# Editing a minibinder against PadR

The target is PadR, a PadR family transcriptional regulator from Streptomycetaceae.

Target sequence: MVPGITNPGGSSDASAASDASAASDASAASNASAASDGPVATQLRKGVLEYCVLALLRDGPRYGVELLQELGRYPMLATSQGTIYPLLSRLRRAGLADTFLRDSASGPSRRYYTLTDAGREALQEFAALWPAFRETVDHVLDLDLDLDLDPGENP

Starting binder: NFDVYAAVRDLRRMLRREGRSLDQLLANYESYDRATLIRVLERILEEIEDDEGDDAEMLRDMLRDIIHRARAQ

Structure prediction before any mutation:
């Protein structure tokens, strides 16, 4: 038995419990970029992306490219035209978004999306569940997460 | 920052599923100057103008937005 031999590189990310400070440096920056492109991030986005889109529609009409650009400000939510337009079509069919065409002097009309009453209710239900869901997952993963008592600090 | 080339790449992929080979009009899109790209996109939009269904409406919306962005550049 040789208890002192440990593979430090292989187990540090897998034993995520207590090494949060070691992952906060250059490794964290590199992992954030690679993680946003990986299969795990893709699966996480599938569960939440439509509600992020509904949230972006809360403050007024948006068109597809505009939504794509807003989501792109957040690496974990960045997506493509091949994803956003089918998502918008699904929201329209589900009655969570309405649309209208707006004329433009410089090109063809654009389709704008607006939040319906049903879409607002779906967003409110998601927003009500999310803190408890997030906290539960963090506890199961043994992450050091205090409830953020300043929720308006960064939207 | 909207990337027109990436948007056309996604559009081509979705047009292939359409089944009329409209994506072939964009096979050489990277070599098109801006005016040519816009004309080809407008041609495709015209070809599907009267198509029915949610998929056609989605493609028209993508085309409209790409054309807008290409004209703004």
């Amino acid at each position: 038995m040789v208890p002192g031999i440990t593979n430090p590189g292989g187990s540090s990310d897998a034993s995520a419990a207590s090494d949060a400070s070691a992952a906060s440096d250059a490794s964290a920056a590199s992992n954030a970029s690679a993680a946003s492109d990986g299969p795990v991030a893709t699966q996480l986005r599938k569960g939440v992306l439509e509600y992020c889109v509904l949230a972006l529609l809360r403050d007024g009409p948006r068109y597809g490219v505009e939504l794509l650009q807003e989501l792109g400000r957040y690496p974990m939510l960045a997506t493509s035209q091949g994803t956003i337009y089918p998502l918008l079509s699904r929201l329209r069919r589900a009655g969570l978004a309405d649309t209208f065409l707006r004329d433009s002097a410089s090109g063809p009309s654009r389709r704008y999306y607006t939040l319906t009453d049903a879409g607002r209710e779906a967003l409110q239900e998601f927003a009500a569940l999310w803190p408890a869901f997030r906290e539960t997952v963090d506890h199961v993963l043994d992450l050091d997460l205090d409830l953020d008592l300043d929720p308006g600090e960064n939207p | 920052n909207f990337d027109v080339y990436a948007a056309v790449r996604d559009l081509r992929r979705m047009l292939r599923r359409e089944g009329r080979s409209l994506d072939q009009l964009l096979a050489n899109y990277e070599s098109y100057d801006r005016a040519t790209l816009i004309r080809v996109l407008e041609r495709i939009l015209e070809e599907i103008e009267d198509d029915e269904g949610d998929d056609a409406e989605m493609l028209r919306d993508m085309l409209r937005d790409i054309i807008h962005r290409a004209r703004a550049q």

Every structure here is computed, and every statement about binding is inferred from those models, not measured.

## The target's loops and helices

Step 1. What does p.Arg71Lys do near the end of the binder's fourth helix?

Prediction: Affinity is expected to stay about the same. Arginine only grazes the target's loop residues Ser106 and Gly107, and lysine, also long and positive, does likewise. The starting design remains the parent, the best design so far and the one that receives the next edit.

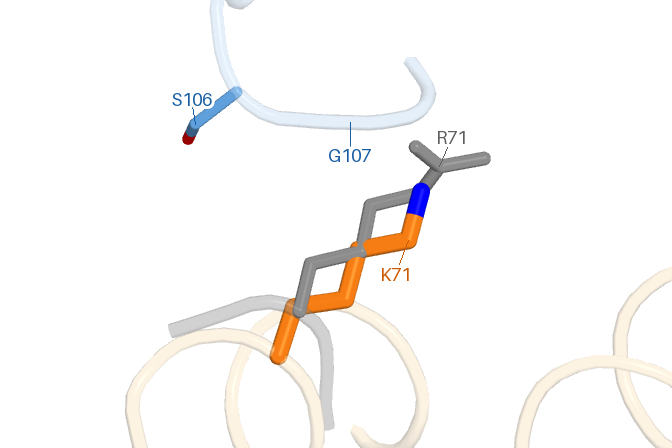
The binder's p.Arg71Lys edit beside target Ser106 and Gly107, with the old side chain gray, the new one orange and target residues blue. The close-ups each come from a single predicted structure, whose polar contacts are dashed; some don't hold up in repeat predictions, and the text doesn't count them.

Step 2. How does p.Met14Phe/p.Arg34Met, in the first and third helices, compare?

Prediction: The pair is predicted to bind more tightly and becomes the parent. Met14 rested against target Pro86, while Phe14 covers Gly82 as well. A flat ring plausibly suits this helical surface, where glycine leaves the backbone exposed. Elsewhere, binder Phe2 reaches target Leu68, and the backbone of binder Met62 hydrogen-bonds to target Gln81. Position 34 makes no lasting contact before or after, but neither edit can take sole credit.

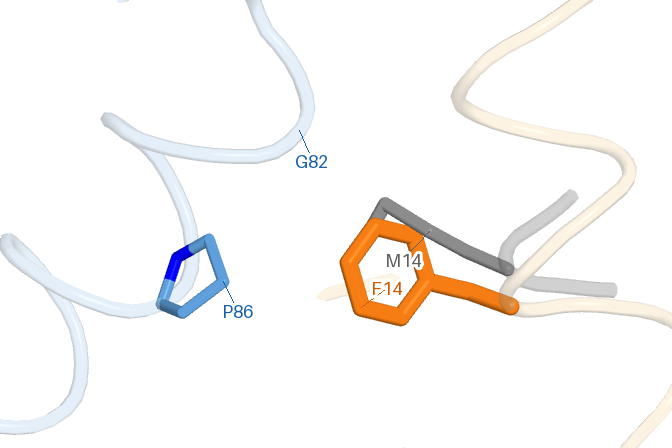
The binder's p.Met14Phe edit with target Gly82 and Pro86.

Step 3. What follows from p.Arg64His in the fourth helix?

Prediction: It ranks far worse, and the model cannot place the binder reliably. The parent's Arg64 lies against target Pro108, close to the like charge of target Arg111. Easing that repulsion might seem helpful, but the shorter histidine may be unable to cover the proline.

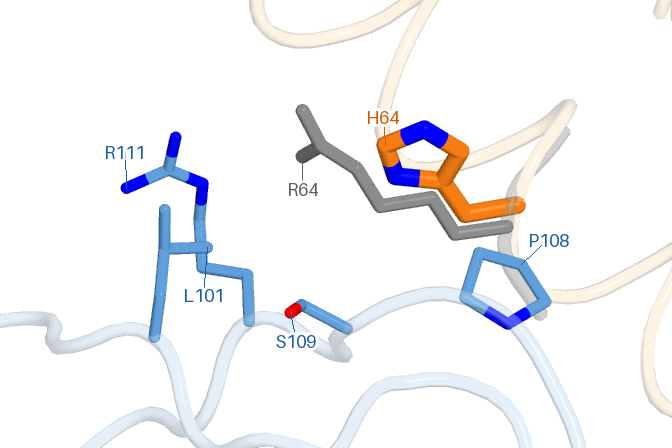
The binder's p.Arg64His edit amid target Leu101, Pro108, Ser109 and Arg111.

Step 4. How does p.Ala7Ile/p.Ile67Lys fare?

Prediction: These edits are expected to reduce affinity greatly, and no dependable complex emerges. In the parent, first-helix Ala7 meets target Gln81, and fourth-helix Ile67 meets target Pro108. Isoleucine could crowd the first site, or lysine could bring charge to a nonpolar contact at the second. Their effects cannot be separated.

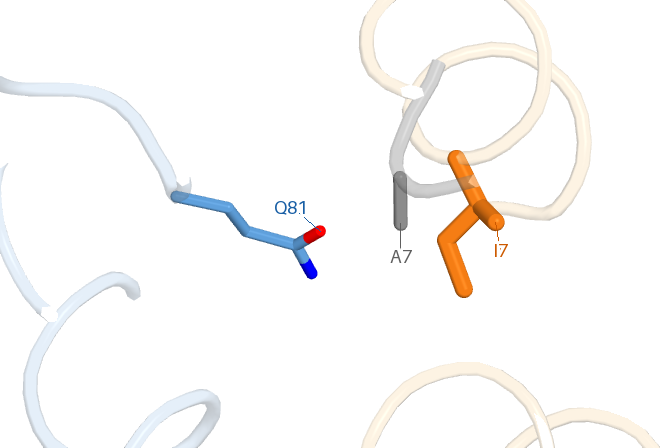
The binder's p.Ala7Ile edit next to target Gln81.

## Around the target's Tyr85 and Arg111

Step 5. What happens when p.Asp65Glu lengthens an acid in the fourth helix?

Prediction: The variant is predicted to bind more weakly. Asp65 touches target Val65 and Tyr85 and hydrogen-bonds to the tyrosine. Glutamate keeps the valine contact but gives up Tyr85 for a salt bridge with target Arg110. Binder Asp61 also loses its contact with Tyr85, and binder Arg69 comes near the like-charged Arg110. The shorter acid seems to fit the tyrosine better.

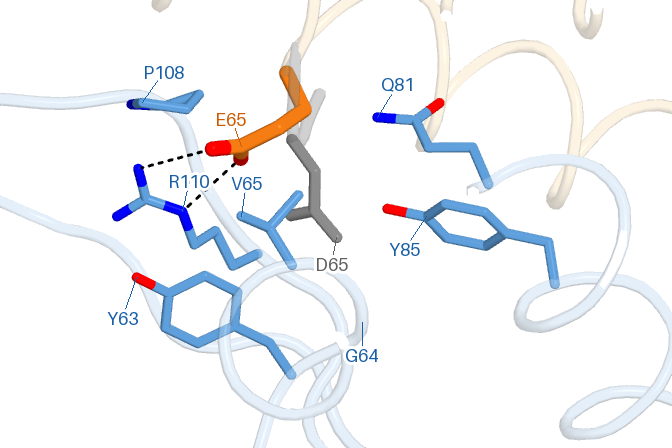
The binder's p.Asp65Glu edit with nearby target residues including Val65, Tyr85 and Arg110.

Step 6. Where does p.Asp10Thr/p.Met58Asn rank?

Prediction: It ranks far below the parent, with no trustworthy binding arrangement. First-helix Asp10 hydrogen-bonds to target Ser80 and the backbone of Gln81 and Gly82. Fourth-helix Met58 lies across target Tyr85 and Pro86. Threonine may fail to reproduce those bonds, and asparagine offers the rings less nonpolar surface. Either edit, or both, could be responsible.

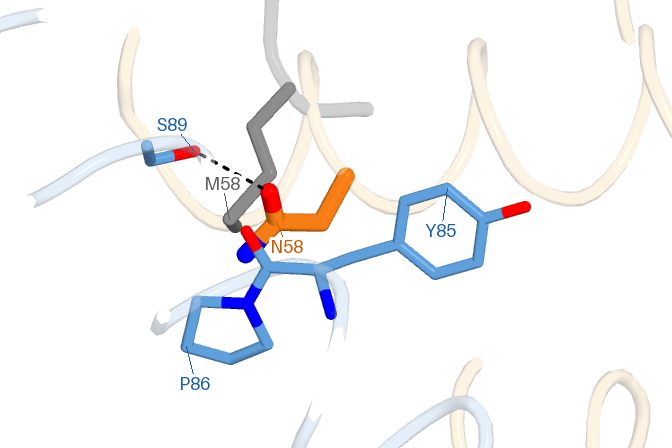
The binder's p.Met58Asn edit near target Tyr85, Pro86 and Ser89.

Step 7. What does a charge reversal, p.Arg64Asp, do near target Arg111?

Prediction: It is computed to be unfavorable. Aspartate removes the like-charge pairing but holds no lasting contact with the target, so the contact with Pro108 goes too. Binder Asp61 gains a salt bridge with target Arg92, while binder Glu57 and His68 lose packing against target Arg111 and Gly107, respectively. Taken with the histidine result, this suggests that arginine's reach is worth its electrostatic cost.

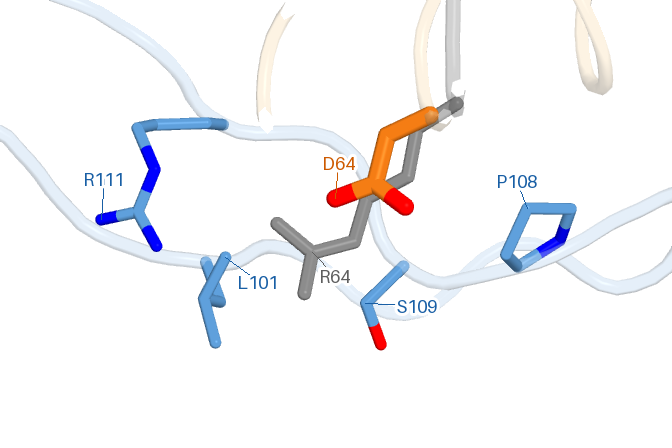
The binder's p.Arg64Asp edit with target Leu101, Pro108, Ser109 and Arg111.

Step 8. What is the effect of p.Asp61His, in the middle of the fourth helix?

Prediction: A large drop in affinity is expected, and the binder's placement becomes uncertain. The parent's Asp61 nestles against target Tyr85 and forms a salt bridge with Arg111 on a target strand. Histidine is bulkier and lacks the negative charge, so it probably cannot fill that role.

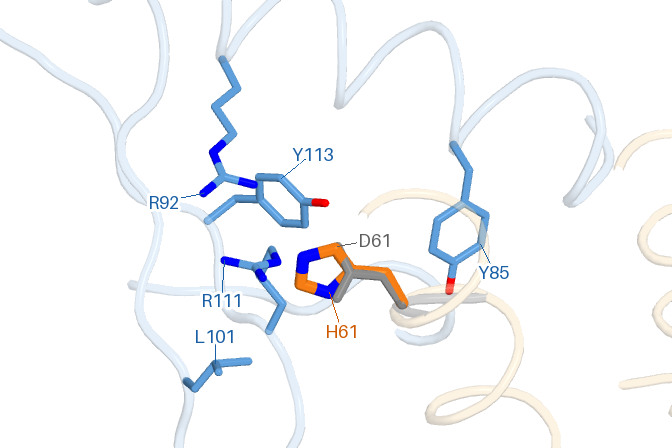
The p.Asp61His variant laid onto the parent's pose, near target Tyr85, Arg92, Arg111 and Tyr113.

## The rings of Pro86, Pro108 and Tyr85

Step 9. How does exchanging one ring for another, p.Phe14His, affect the binder?

Prediction: It is predicted to bind much more weakly. Histidine still touches target Gly82 but loses Pro86. The hydrogen bonds from binder Asp10 to target Ser80 and from the binder's Met62 backbone to target Gln81 also disappear. Both methionine and phenylalanine reached the proline, suggesting that this site prefers a sizeable nonpolar group.

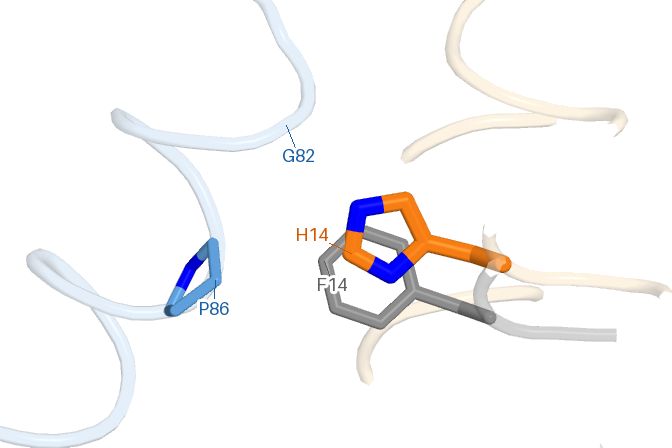
The binder's p.Phe14His edit beside target Gly82 and Pro86.

Step 10. What comes of p.Leu45Met/p.Ile67Ala, in the third and fourth helices?

Prediction: The combination is computed to be strongly unfavorable. Leu45 brushed target Pro108 and Ile67 sat against it, but neither replacement keeps a stable target contact. Binder Asp61 gains a hydrogen bond to target Tyr113, while binder Asp10 and Met62 lose hydrogen bonds to target Gln81. Uncovering Pro108 is a plausible cause, though the edits were not tested separately.

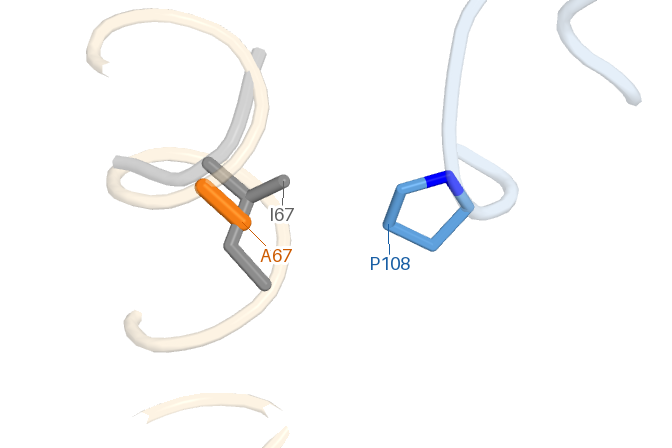
The binder's p.Ile67Ala edit next to target Pro108.

Step 11. How does p.Asp61Tyr fare beside target Tyr85?

Prediction: It ranks much worse and yields no reliable model of the complex. Tyrosine might in principle stack with the target's ring, but it cannot replace aspartate's salt bridge to Arg111. Like histidine, it points to a preference for a compact acid here.

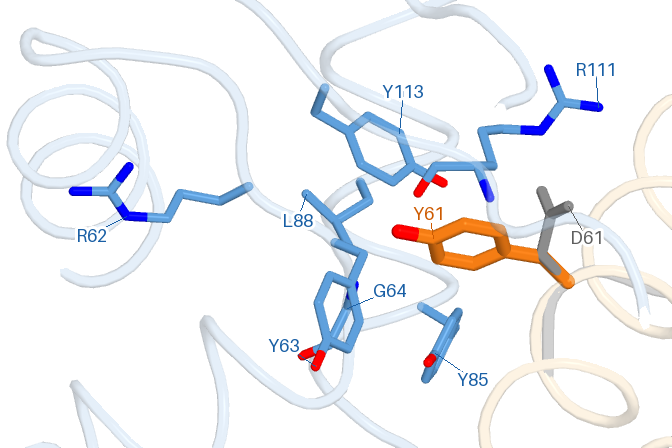
The p.Asp61Tyr variant laid onto the parent's pose, with target residues including Tyr85, Arg111 and Tyr113.

## The surface around the target's Tyr63 and Arg110

Step 12. What does p.His68Phe do late in the fourth helix?

Prediction: It is expected to enhance affinity and becomes the parent. His68 touched target Gly107, Pro108 and Arg110, hydrogen-bonding to Arg110 and the Pro108 backbone. Phenylalanine gives up those bonds and settles against target Tyr63, Ser104 and Arg110. Binder Asp65 now also meets Tyr63, and binder Arg69 hydrogen-bonds to target Gln69, although the Phe2 contact and Met62 bond gained in step 2 are lost. An aromatic face against tyrosine and arginine may outweigh these losses.

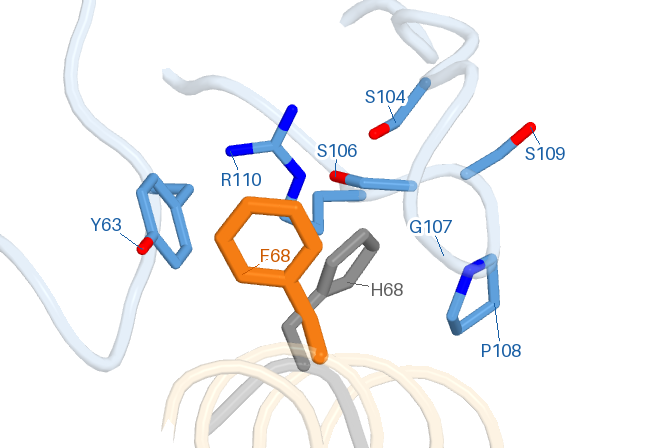
The binder's p.His68Phe edit among target residues including Tyr63, Ser104, Pro108 and Arg110.

Step 13. What happens with a small amide at that position, p.Phe68Asn?

Prediction: The binder is predicted to bind more weakly. Asparagine touches target Pro108 and hydrogen-bonds to its backbone, as histidine did, but abandons Tyr63, Ser104 and Arg110. Binder Asp65 loses Tyr63 too. The hydrogen bond appears to be worth less than the ring's broad contact.

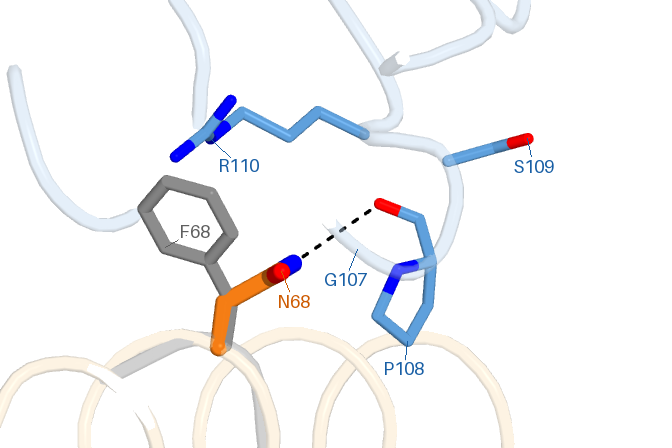
The binder's p.Phe68Asn edit, with the old binder laid onto the new pose, near target Gly107, Pro108, Ser109 and Arg110.

## The target's Gly82, Tyr63 and Val65

Step 14. How does p.Ala7Thr/p.Phe14His, both in the first helix, compare?

Prediction: The pair ranks far worse, leaving the binding geometry unresolved. In the parent, Ala7 touches target Gln81, and Phe14 covers target Gly82 and Pro86. Histidine alone was strongly unfavorable in the earlier parent and could explain the result, so little can be said about threonine.

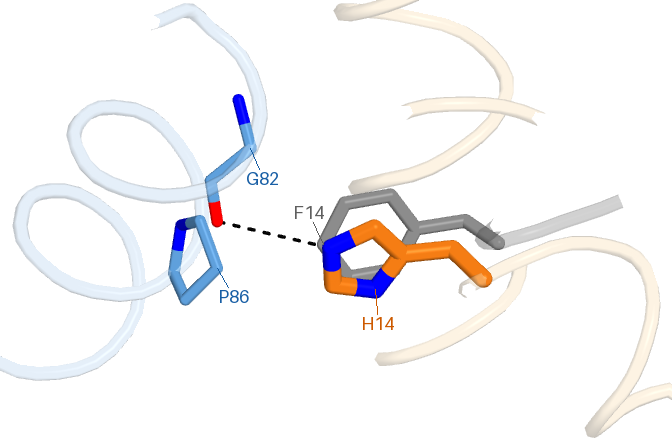
The binder's p.Phe14His edit, part of this pair, with target Gly82 and Pro86.

Step 15. What follows from p.Arg13Gln/p.Phe68Leu?

Prediction: These edits are expected to reduce affinity sharply. First-helix Arg13 only skimmed target Gly82, and glutamine makes no lasting contact. Leu68 keeps target Arg110 but lies against Gly107 and Pro108 instead of Tyr63 and Ser104. Binder Asp65 also loses Tyr63, and binder Arg69 loses its bond to target Gln69. Nonpolar character alone may not suffice at position 68, though the edit at 13 could contribute.

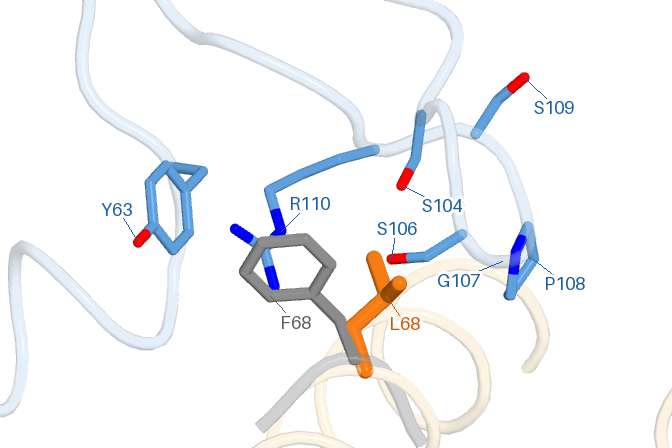
The binder's p.Phe68Leu edit amid target residues including Tyr63, Ser104, Gly107, Pro108 and Arg110.

Step 16. What does p.Arg69Val do in the fourth helix?

Prediction: The variant is predicted to bind far more tightly and is kept. Arg69 touched target Val65 and hydrogen-bonded to target Gln69, and valine retains only the Val65 contact. Binder Phe68 adds target Pro108, while binder Ala7 loses target Gln81. A compact nonpolar group may suit the target's valine better than a flexible, charged one, but the contacts do not fully explain so large a gain.

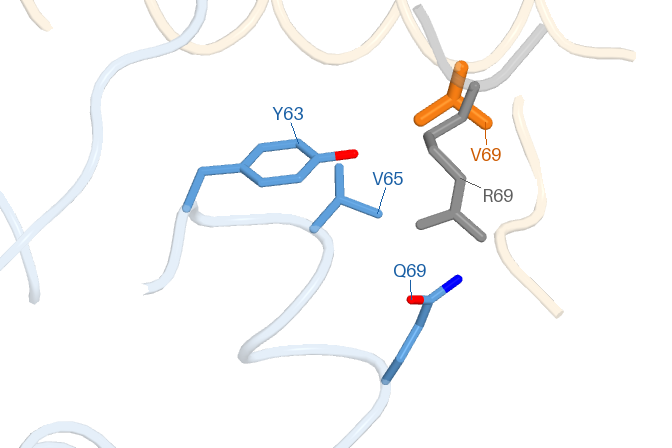
The binder's p.Arg69Val edit near target Tyr63, Val65 and Gln69.

## What the target wants

The best design carries p.Met14Phe/p.Arg34Met/p.His68Phe/p.Arg69Val. It ranks far better than the start, and its interface is modelled with confidence.

Final binder: NFDVYAAVRDLRRFLRREGRSLDQLLANYESYDMATLIRVLERILEEIEDDEGDDAEMLRDMLRDIIFVARAQ

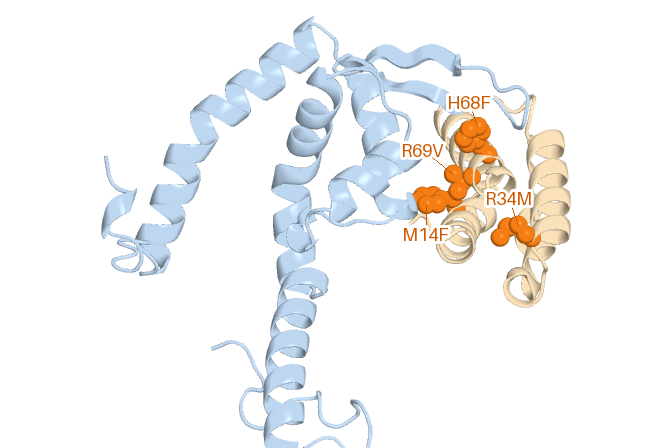
The final complex, with the target pale blue, the binder pale orange and side chains that differ from the start shown as orange spheres.

The binder's fourth helix carries most of the interface. The predictions favor short acids there: Asp61 for target Arg111 and Tyr85, and Asp65 for a hydrogen bond to Tyr85. They also favor the long Arg64 against target Pro108, an aromatic Phe68 spanning target Tyr63 and Arg110, and a compact, nonpolar Val69 against target Val65.

In the first helix, the predictions favor a large nonpolar residue such as Phe14 over target Gly82 and Pro86. Binder Ala7, Asp10, Met58 and Ile67 seem worth keeping, though they were changed only in pairs. Binder Asp54 and Glu57 form salt bridges with target Arg93 and Arg111, and binder Met62 rests on target Gln81 and Tyr85, but none of these was edited.

The predictions argue against histidine at binder position 14, rings at 61, shorter side chains at 64, a longer acid at 65 and a small polar residue at 68. They do not favor a new salt bridge or hydrogen bond that comes at the cost of close contact with the target's tyrosines and prolines.